# Side-chain replacements in a minibinder against a Clostridium CxxC motif-containing protein

The target was a CxxC motif-containing protein from Clostridium: MIDKLICTVCPTACKISITENKEGNYQVAGNRCEKGKNYAIQEIENPVRIFTTTINIKGGNIKRLPVRSKEPVSKSIVTDLVKPVKEIEINAPVKKGDIIIENILGLGIDIVASRSVNIDDNY

The starting design was a 65-residue minibinder: MSERIKKLIKKLAEEYGAEVEVYENEKYIDIRFSRGPVVVLFYEGMDDEEIKEALEEALREYKLR

In silico complex, binder last:
């Protein structure tokens, strides 16, 4: 498998190429340091992501609250988070960083508010 | 649909001094900023402002680093 990605470990932002050799091992090029190589291999073997979306919020000056996982989650489970997150209904006010879902799916990861939402003065 | 959202994401990344690669499938957008986290955005039913707001917190944390 051939993949290309930007290393996010440091400001250099190396453009890394990854190829799989005939033994099934990965060959990494374009990295300037060993950290970039390790980052690339981890991205192939166990990719992680910040999960983000919006949910409905009642009584706020906006109707949708952006939320995110507090920590990176495995990409393999990220689609499983959508249903429990989308089923939450919450009321304003909410402060940035408030825990919306504690320990989602038993993973030890909280879903938190990405911004504050105030009560709508005209609501 | 995807080109408008990709432009929005690229403009946000530019505001934060970052390059970005965007990959989209039927359900979400996979976003790799050159500095900061790799983000998966579940955007179904969102307008442009909602997408922007969902991504800005990750980008603000990146800016502070």
């Amino acid at each position: 498998m051939i993949d290309k990605l930007i290393c996010t470990v440091c400001p250099t932002a190396c453009k890394i190429s990854i190829t799989e050799n005939k033994e099934g091992n990965y060959q990494v090029a374009g990295n300037r340091c060993e950290k970039g190589k390790n980052y690339a291999i981890q991205e192939i073997e166990n990719p992680v992501r910040i999960f983000t979306t919006t949910i409905n919020i009642k009584g706020g000056n906006i109707k949708r609250l952006p939320v995110r996982s507090k920590e990176p989650v495995s990409k393999s489970i990220v689609t499983d988070l959508v249903k429990p997150v989308k089923e939450i209904e919450i009321n304003a006010p909410v402060k940035k960083g408030d825990i919306i879902i504690e320990n989602i799916l038993g993973l030890g990861i909280d879903i938190v508010a990405s911004r504050s939402v105030n009560i709508d003065d005209n609501y | 649909m995807s080109e408008r959202i990709k432009k929005l994401i690229k403009k946000l990344a530019e505001e934060y001094g970052a390059e970005v690669e965007v990959y989209e499938n039927e359900k979400y957008i996979d976003i790799r900023f050159s500095r900061g986290p790799v983000v998966v955005l579940f955007y179904e039913g969102m307008d442009d402002e909602e997408i922007k707001e969902a991504l800005e917190e990750a980008l603000r944390e990146y800016k502070l680093r």

The site centered on a target strand running from I50 to T54. The binder's third strand lay alongside it, with binder V38, V40 and F42 making backbone hydrogen bonds to target I50 and T52. Binder F42 also reached a target helix at V78, T79 and V82, while acidic binder residues met the target's basic R49, R64, R68, K75, K96 and R115. Every structure and every effect on binding described here came from computation, not from experiment.

1. With D30->Y/E44->S, computed binding went down. Binder D30, on the second strand, had formed salt bridges with target R49 and K75, whereas loop residue E44 only grazed the target. The mutant could not be placed reliably, so its contacts were unknown. Losing the acid beside two basic residues was the likelier cause, although neither replacement was tested alone.

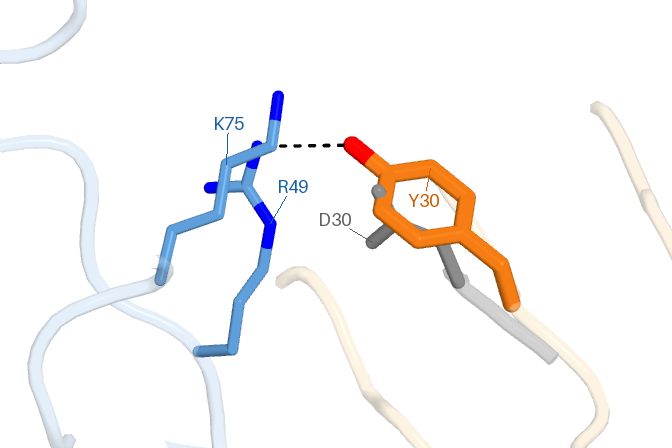
D30->Y is shown with the old side chain in gray, the new one in orange, and target R49 and K75 in blue. Throughout, dashed lines are the polar contacts of just the one model drawn; a bond that most other predictions lack is treated as absent in the text.

2. E57->Q left predicted binding essentially unchanged. On the binder's second helix, the glutamate had touched target R68 and S114 and paired with K96. Glutamine gave up that salt bridge and lay against target P66, S114 and R115, while binder E50 gained a bridge to target R64. The charge at position 57 appeared dispensable.

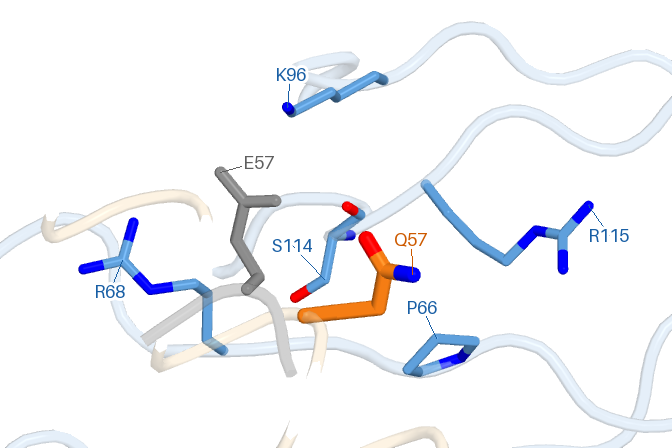
E57->Q is shown among target P66, R68, K96, S114 and R115.

3. E21->Q/A54->L/E61->G was predicted to be harmless, but no better. Leucine reached from the second helix to target T53 and P66, and Q21, on the binder's first strand, added a hydrogen bond to the backbone of target K4. Glycine removed the salt bridge to target R68. Gains and losses may have cancelled, or each may have mattered little.

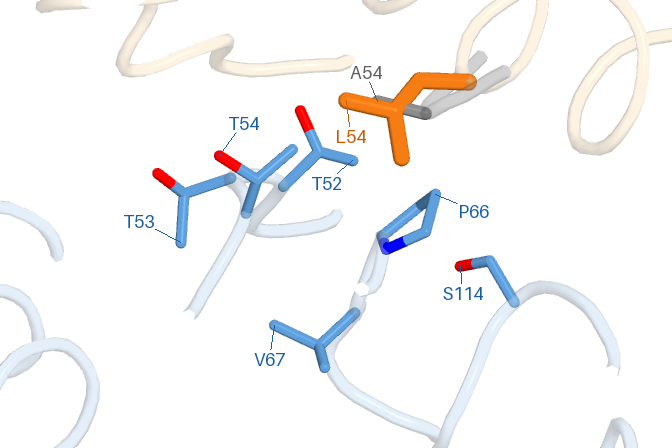
A54->L is shown near target T52, T53, T54 and P66.

4. V40->I/L41->I/M46->V ranked about level with the starting design, which remained the best design so far. On the third strand, I40 kept the backbone pairing and added contact with target F51, and I41 still rested on target T52. The shorter valine at loop position 46 largely withdrew from target T54, possibly offsetting the extra packing.

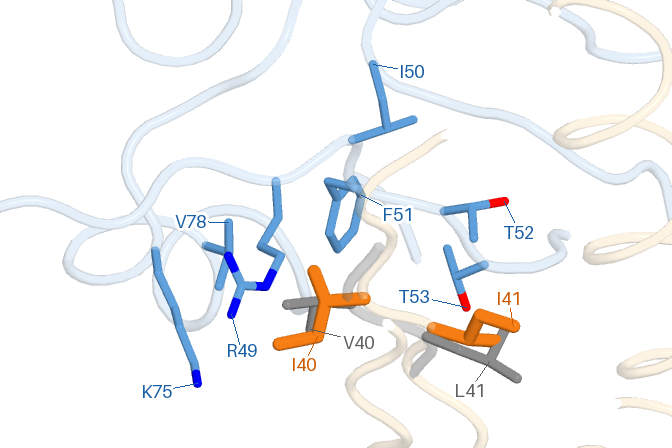
V40->I/L41->I is shown beside target R49, F51, T52 and V78.

5. Predicted binding was improved by D30->E/V38->P/R65->Q. Binder E30 kept the salt bridge to target R49, though not to K75. Proline, just before the third strand, preserved valine's contact with target R49 and its backbone bond to I50, and neighboring binder P37 now met target P72. Position 65 made no lasting contact either way. Proline may have stiffened the entry to the strand, but its share could not be separated. All three replacements were carried forward.

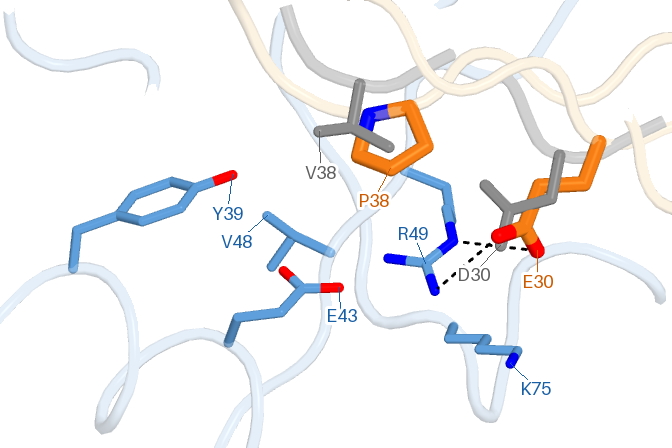
D30->E/V38->P is shown with target V48, R49 and K75.

6. S34->T/F42->L ranked far lower than the best design so far, and no dependable binding arrangement emerged. Binder S34 had only brushed target I6 and T8 from a loop, but F42 had lain against target F51, V78, T79 and V82 while its backbone bonded to T52 and T53. Suspicion therefore fell mainly on the smaller, branched leucine.

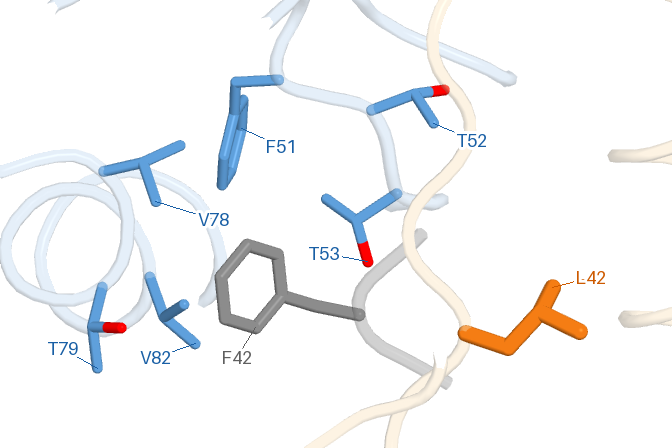
F42->L is laid onto the earlier design's pose, near target F51, V78, T79 and V82.

7. L41->I/M46->V was predicted to diminish binding. The contacts did little to explain this: position 41 still touched target T52, and position 46 was marginal before and after. The same pair had been tolerated in mutant 4, but alongside V40->I and in a different background.

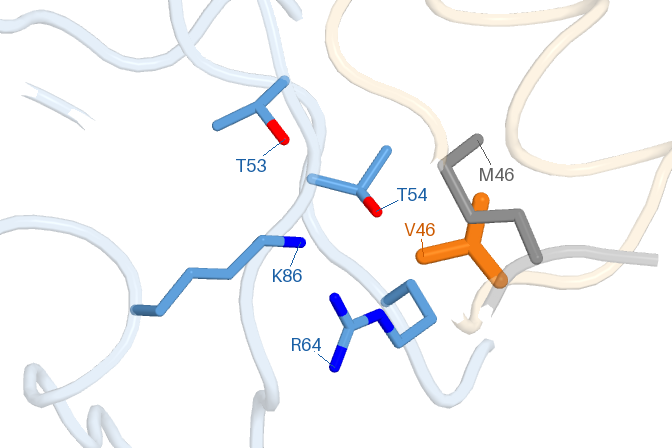
M46->V is shown near target T53, T54, R64 and K86.

8. Computed binding hardly moved with F33->M/R35->V/E44->D. Binder loop positions 33 and 35 skimmed target T8 with either set of side chains, and D44 came only just within reach of target K86. These peripheral positions seemed to contribute little. The bridge from binder E50 to target R64 also disappeared without evident cost.

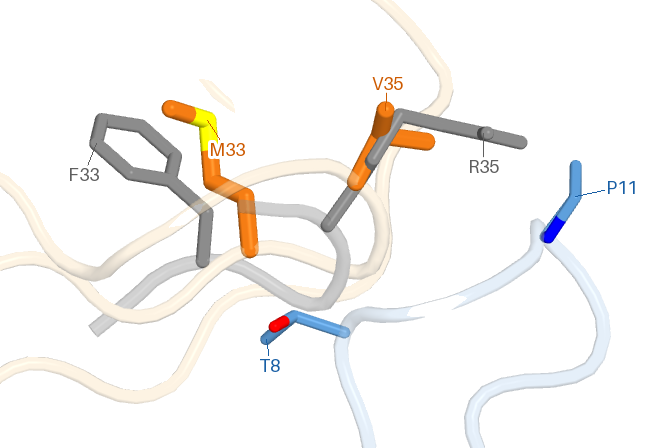
F33->M/R35->V is shown beside target T8 and P11.

9. F42->V alone sharply reduced predicted binding, and the complex could no longer be modelled with confidence. Valine is short and branches next to the backbone, so it probably could not cover target F51 and V82 as phenylalanine had. Being hydrophobic and suited to a strand was apparently not enough here.

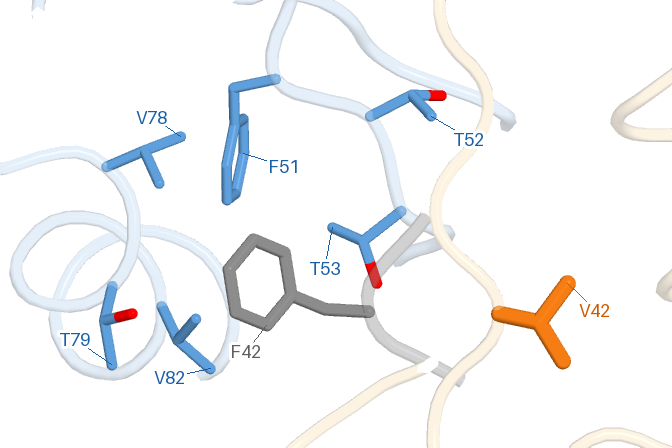
F42->V is overlaid on the earlier design's pose, with target F51, V78, T79 and V82.

10. Computed binding went up with E57->F/Y62->F, both on the second helix. Binder E57 had by now only a glancing contact with target S114, whereas phenylalanine lay against P66, S114 and R115. Binder F62 settled on target I50 and R68, where tyrosine had made no steady contact. Rings can pack well against proline and the hydrocarbon stretch of arginine, which plausibly explained the gain. Binder E61 also paired with target K96, and binder Q65 hydrogen-bonded to target R68. Both replacements were kept, their separate contributions unknown.

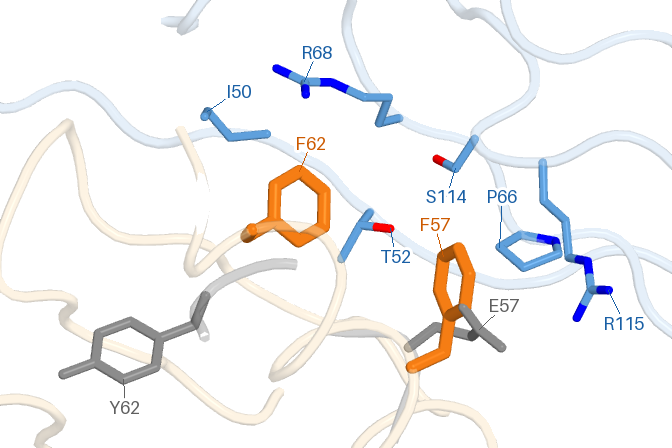
E57->F/Y62->F is shown with target I50, P66, R68, S114 and R115.

11. R35->A/L41->V/E44->I was predicted to be very harmful. Position 35 stayed marginal and V41 still touched target T52, but I44 lacked the backbone hydrogen bond that E44 had by then made to target K86. Binder P37 and V39 also lost contact with target P72 and I50, respectively, although new contacts appeared elsewhere. The paired strand may have been seated less well, but no single replacement could be blamed.

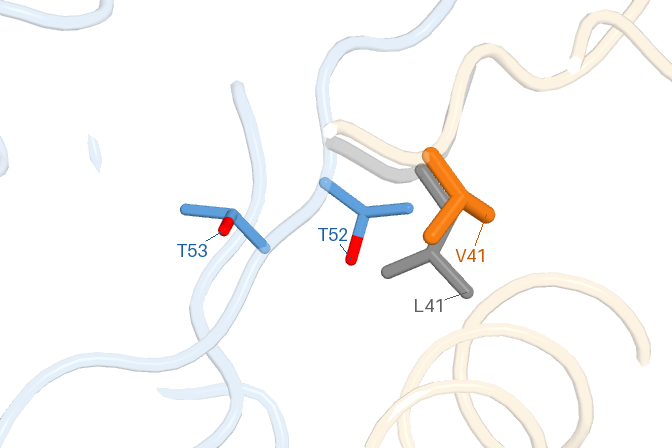
L41->V is shown next to target T52 and T53.

12. F42->Q was predicted to boost binding and was carried forward. Glutamine retained the backbone bonds to target T52 and T53 and the packing against F51 and V82, but released V78 and T79; binder E26 now touched target T79. The contacts did not fully explain the gain. Perhaps a side chain unbranched until its polar tip fitted this space better than phenylalanine, leucine or valine.

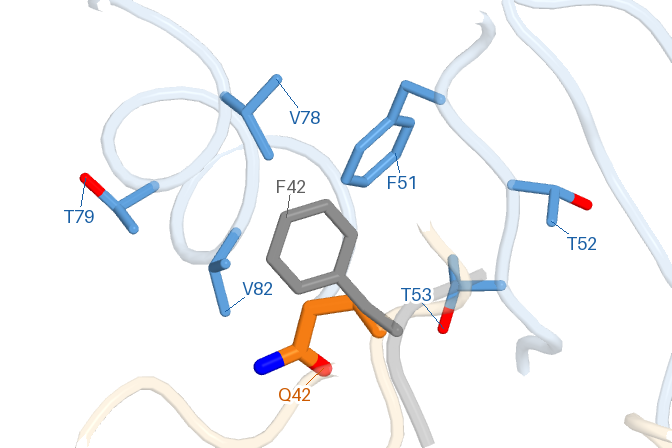
F42->Q is shown among target F51, T52, T53, V78, T79 and V82.

13. With G36->N/A54->L/F62->W, computed binding went down steeply. Binder F62 had touched target I50, T52 and R68, but tryptophan kept only I50. Binder L54 pressed against target T53 and T54, and N36, like the loop glycine before it, scarcely reached target T8. Since leucine had been tolerated in mutant 3, the bulkier ring or the loss of glycine's flexibility seemed plausible causes, though leucine might also have crowded the altered helix.

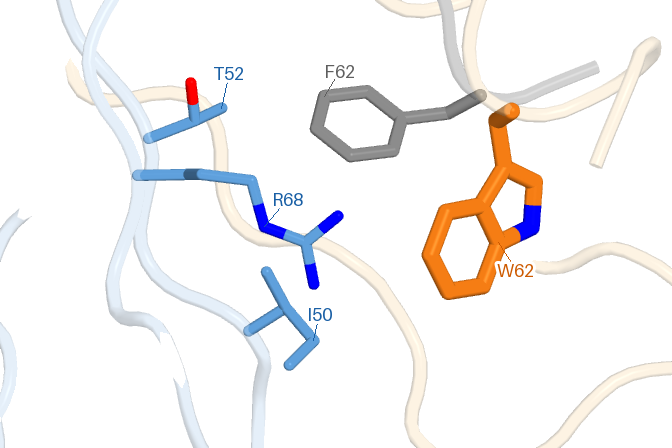
F62->W is shown with target I50, T52 and R68.

14. P38->V/Q42->Y/E50->D ranked lower. Binder V38 and Y42 preserved their predecessors' contacts, and D50, on the second helix, added a salt bridge to target R64. However, the binder as a whole shifted, and its F57 came away from target P66 and S114. That lost packing may have outweighed the new charge pair; which replacement caused the shift was unclear.

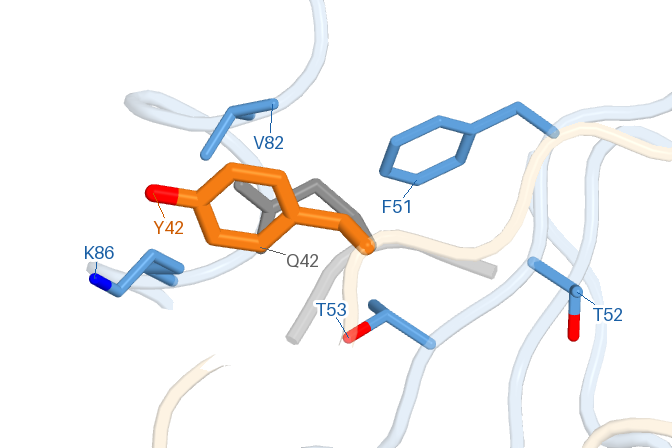
Q42->Y is shown near target F51, T52, T53, V82 and K86.

15. Predicted binding was about unchanged by E26->D/E30->Q/E61->I, and the mutant was not kept. Binder D26 still touched target T79 from its loop. Binder Q30 traded salt bridges with target R49 and K75 for a hydrogen bond to R49, and I61 gave up the bridge to target K96. These charge pairs seemed replaceable, although a new backbone bond from binder G36 to target T8 may have compensated.

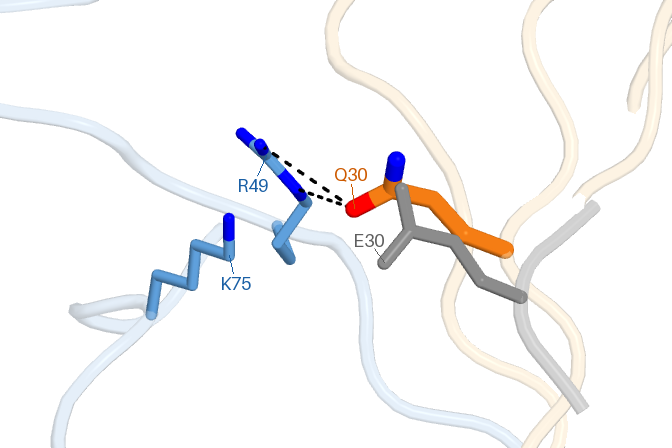
E30->Q is shown beside target R49 and K75.

16. L41->K/Q42->R greatly reduced predicted binding and left no trustworthy model of the complex. The old side chains had rested on target T52, F51 and V82. Two long, positively charged residues in the paired strand probably suited neither that close packing nor a site already rich in arginine and lysine.

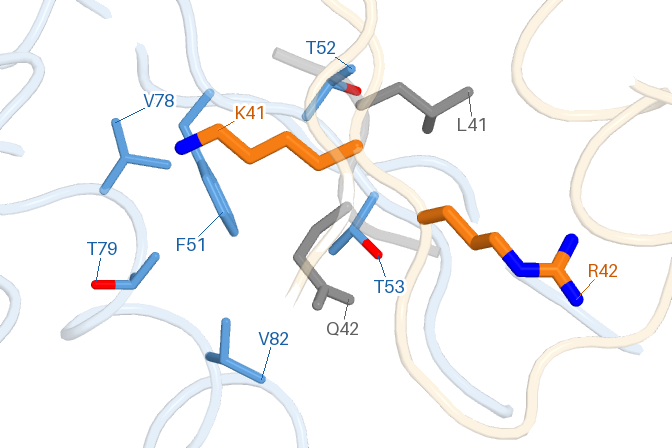
L41->K/Q42->R is laid onto the earlier design's pose, beside target F51, T52, T53 and V82.

The best design overall was mutant 12, which carried D30->E/V38->P/F42->Q/E57->F/Y62->F/R65->Q. It ranked far higher than the start, and its interface was predicted with confidence.

Its sequence was: MSERIKKLIKKLAEEYGAEVEVYENEKYIEIRFSRGPPVVLQYEGMDDEEIKEALEFALREFKLQ

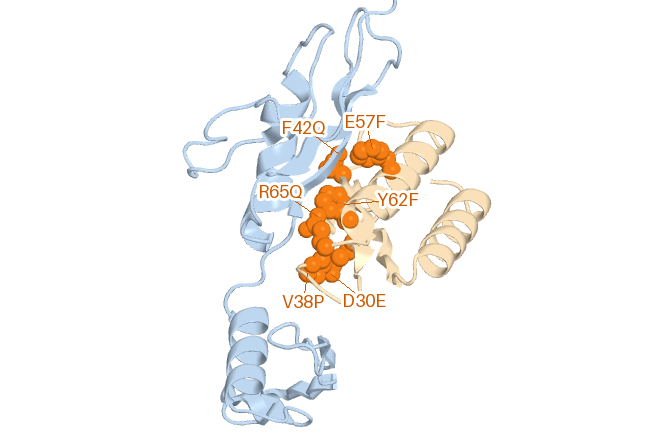
The whole final complex is shown with the target in pale blue, the binder in pale orange, and side chains that differ from the start as orange spheres.

What did this target want from a binder? The predictions favored a core of strand pairing, with the backbone of binder positions 38, 40 and 42 bonded to target I50, T52 and T53. Along it they favored proline at 38, introduced with other replacements, a branched hydrophobic residue at 40, and leucine at 41. Position 42 gave the clearest evidence: against target F51 and V82, glutamine ranked above phenylalanine, and valine far below it.

Around that core, the predictions favored phenylalanines together at binder 57 and 62, the first against target P66, S114 and R115 and the second against I50, T52 and R68. Binder position 30 accepted an acid or glutamine facing target R49, and individual salt bridges often appeared expendable. The main thing to avoid was a short, branched residue at 42. With less certainty, because they came in combinations, the predictions also disfavored leucine or tyrosine at 42, valine at 41, tyrosine at 30, tryptophan at 62, and positive charges in the paired strand.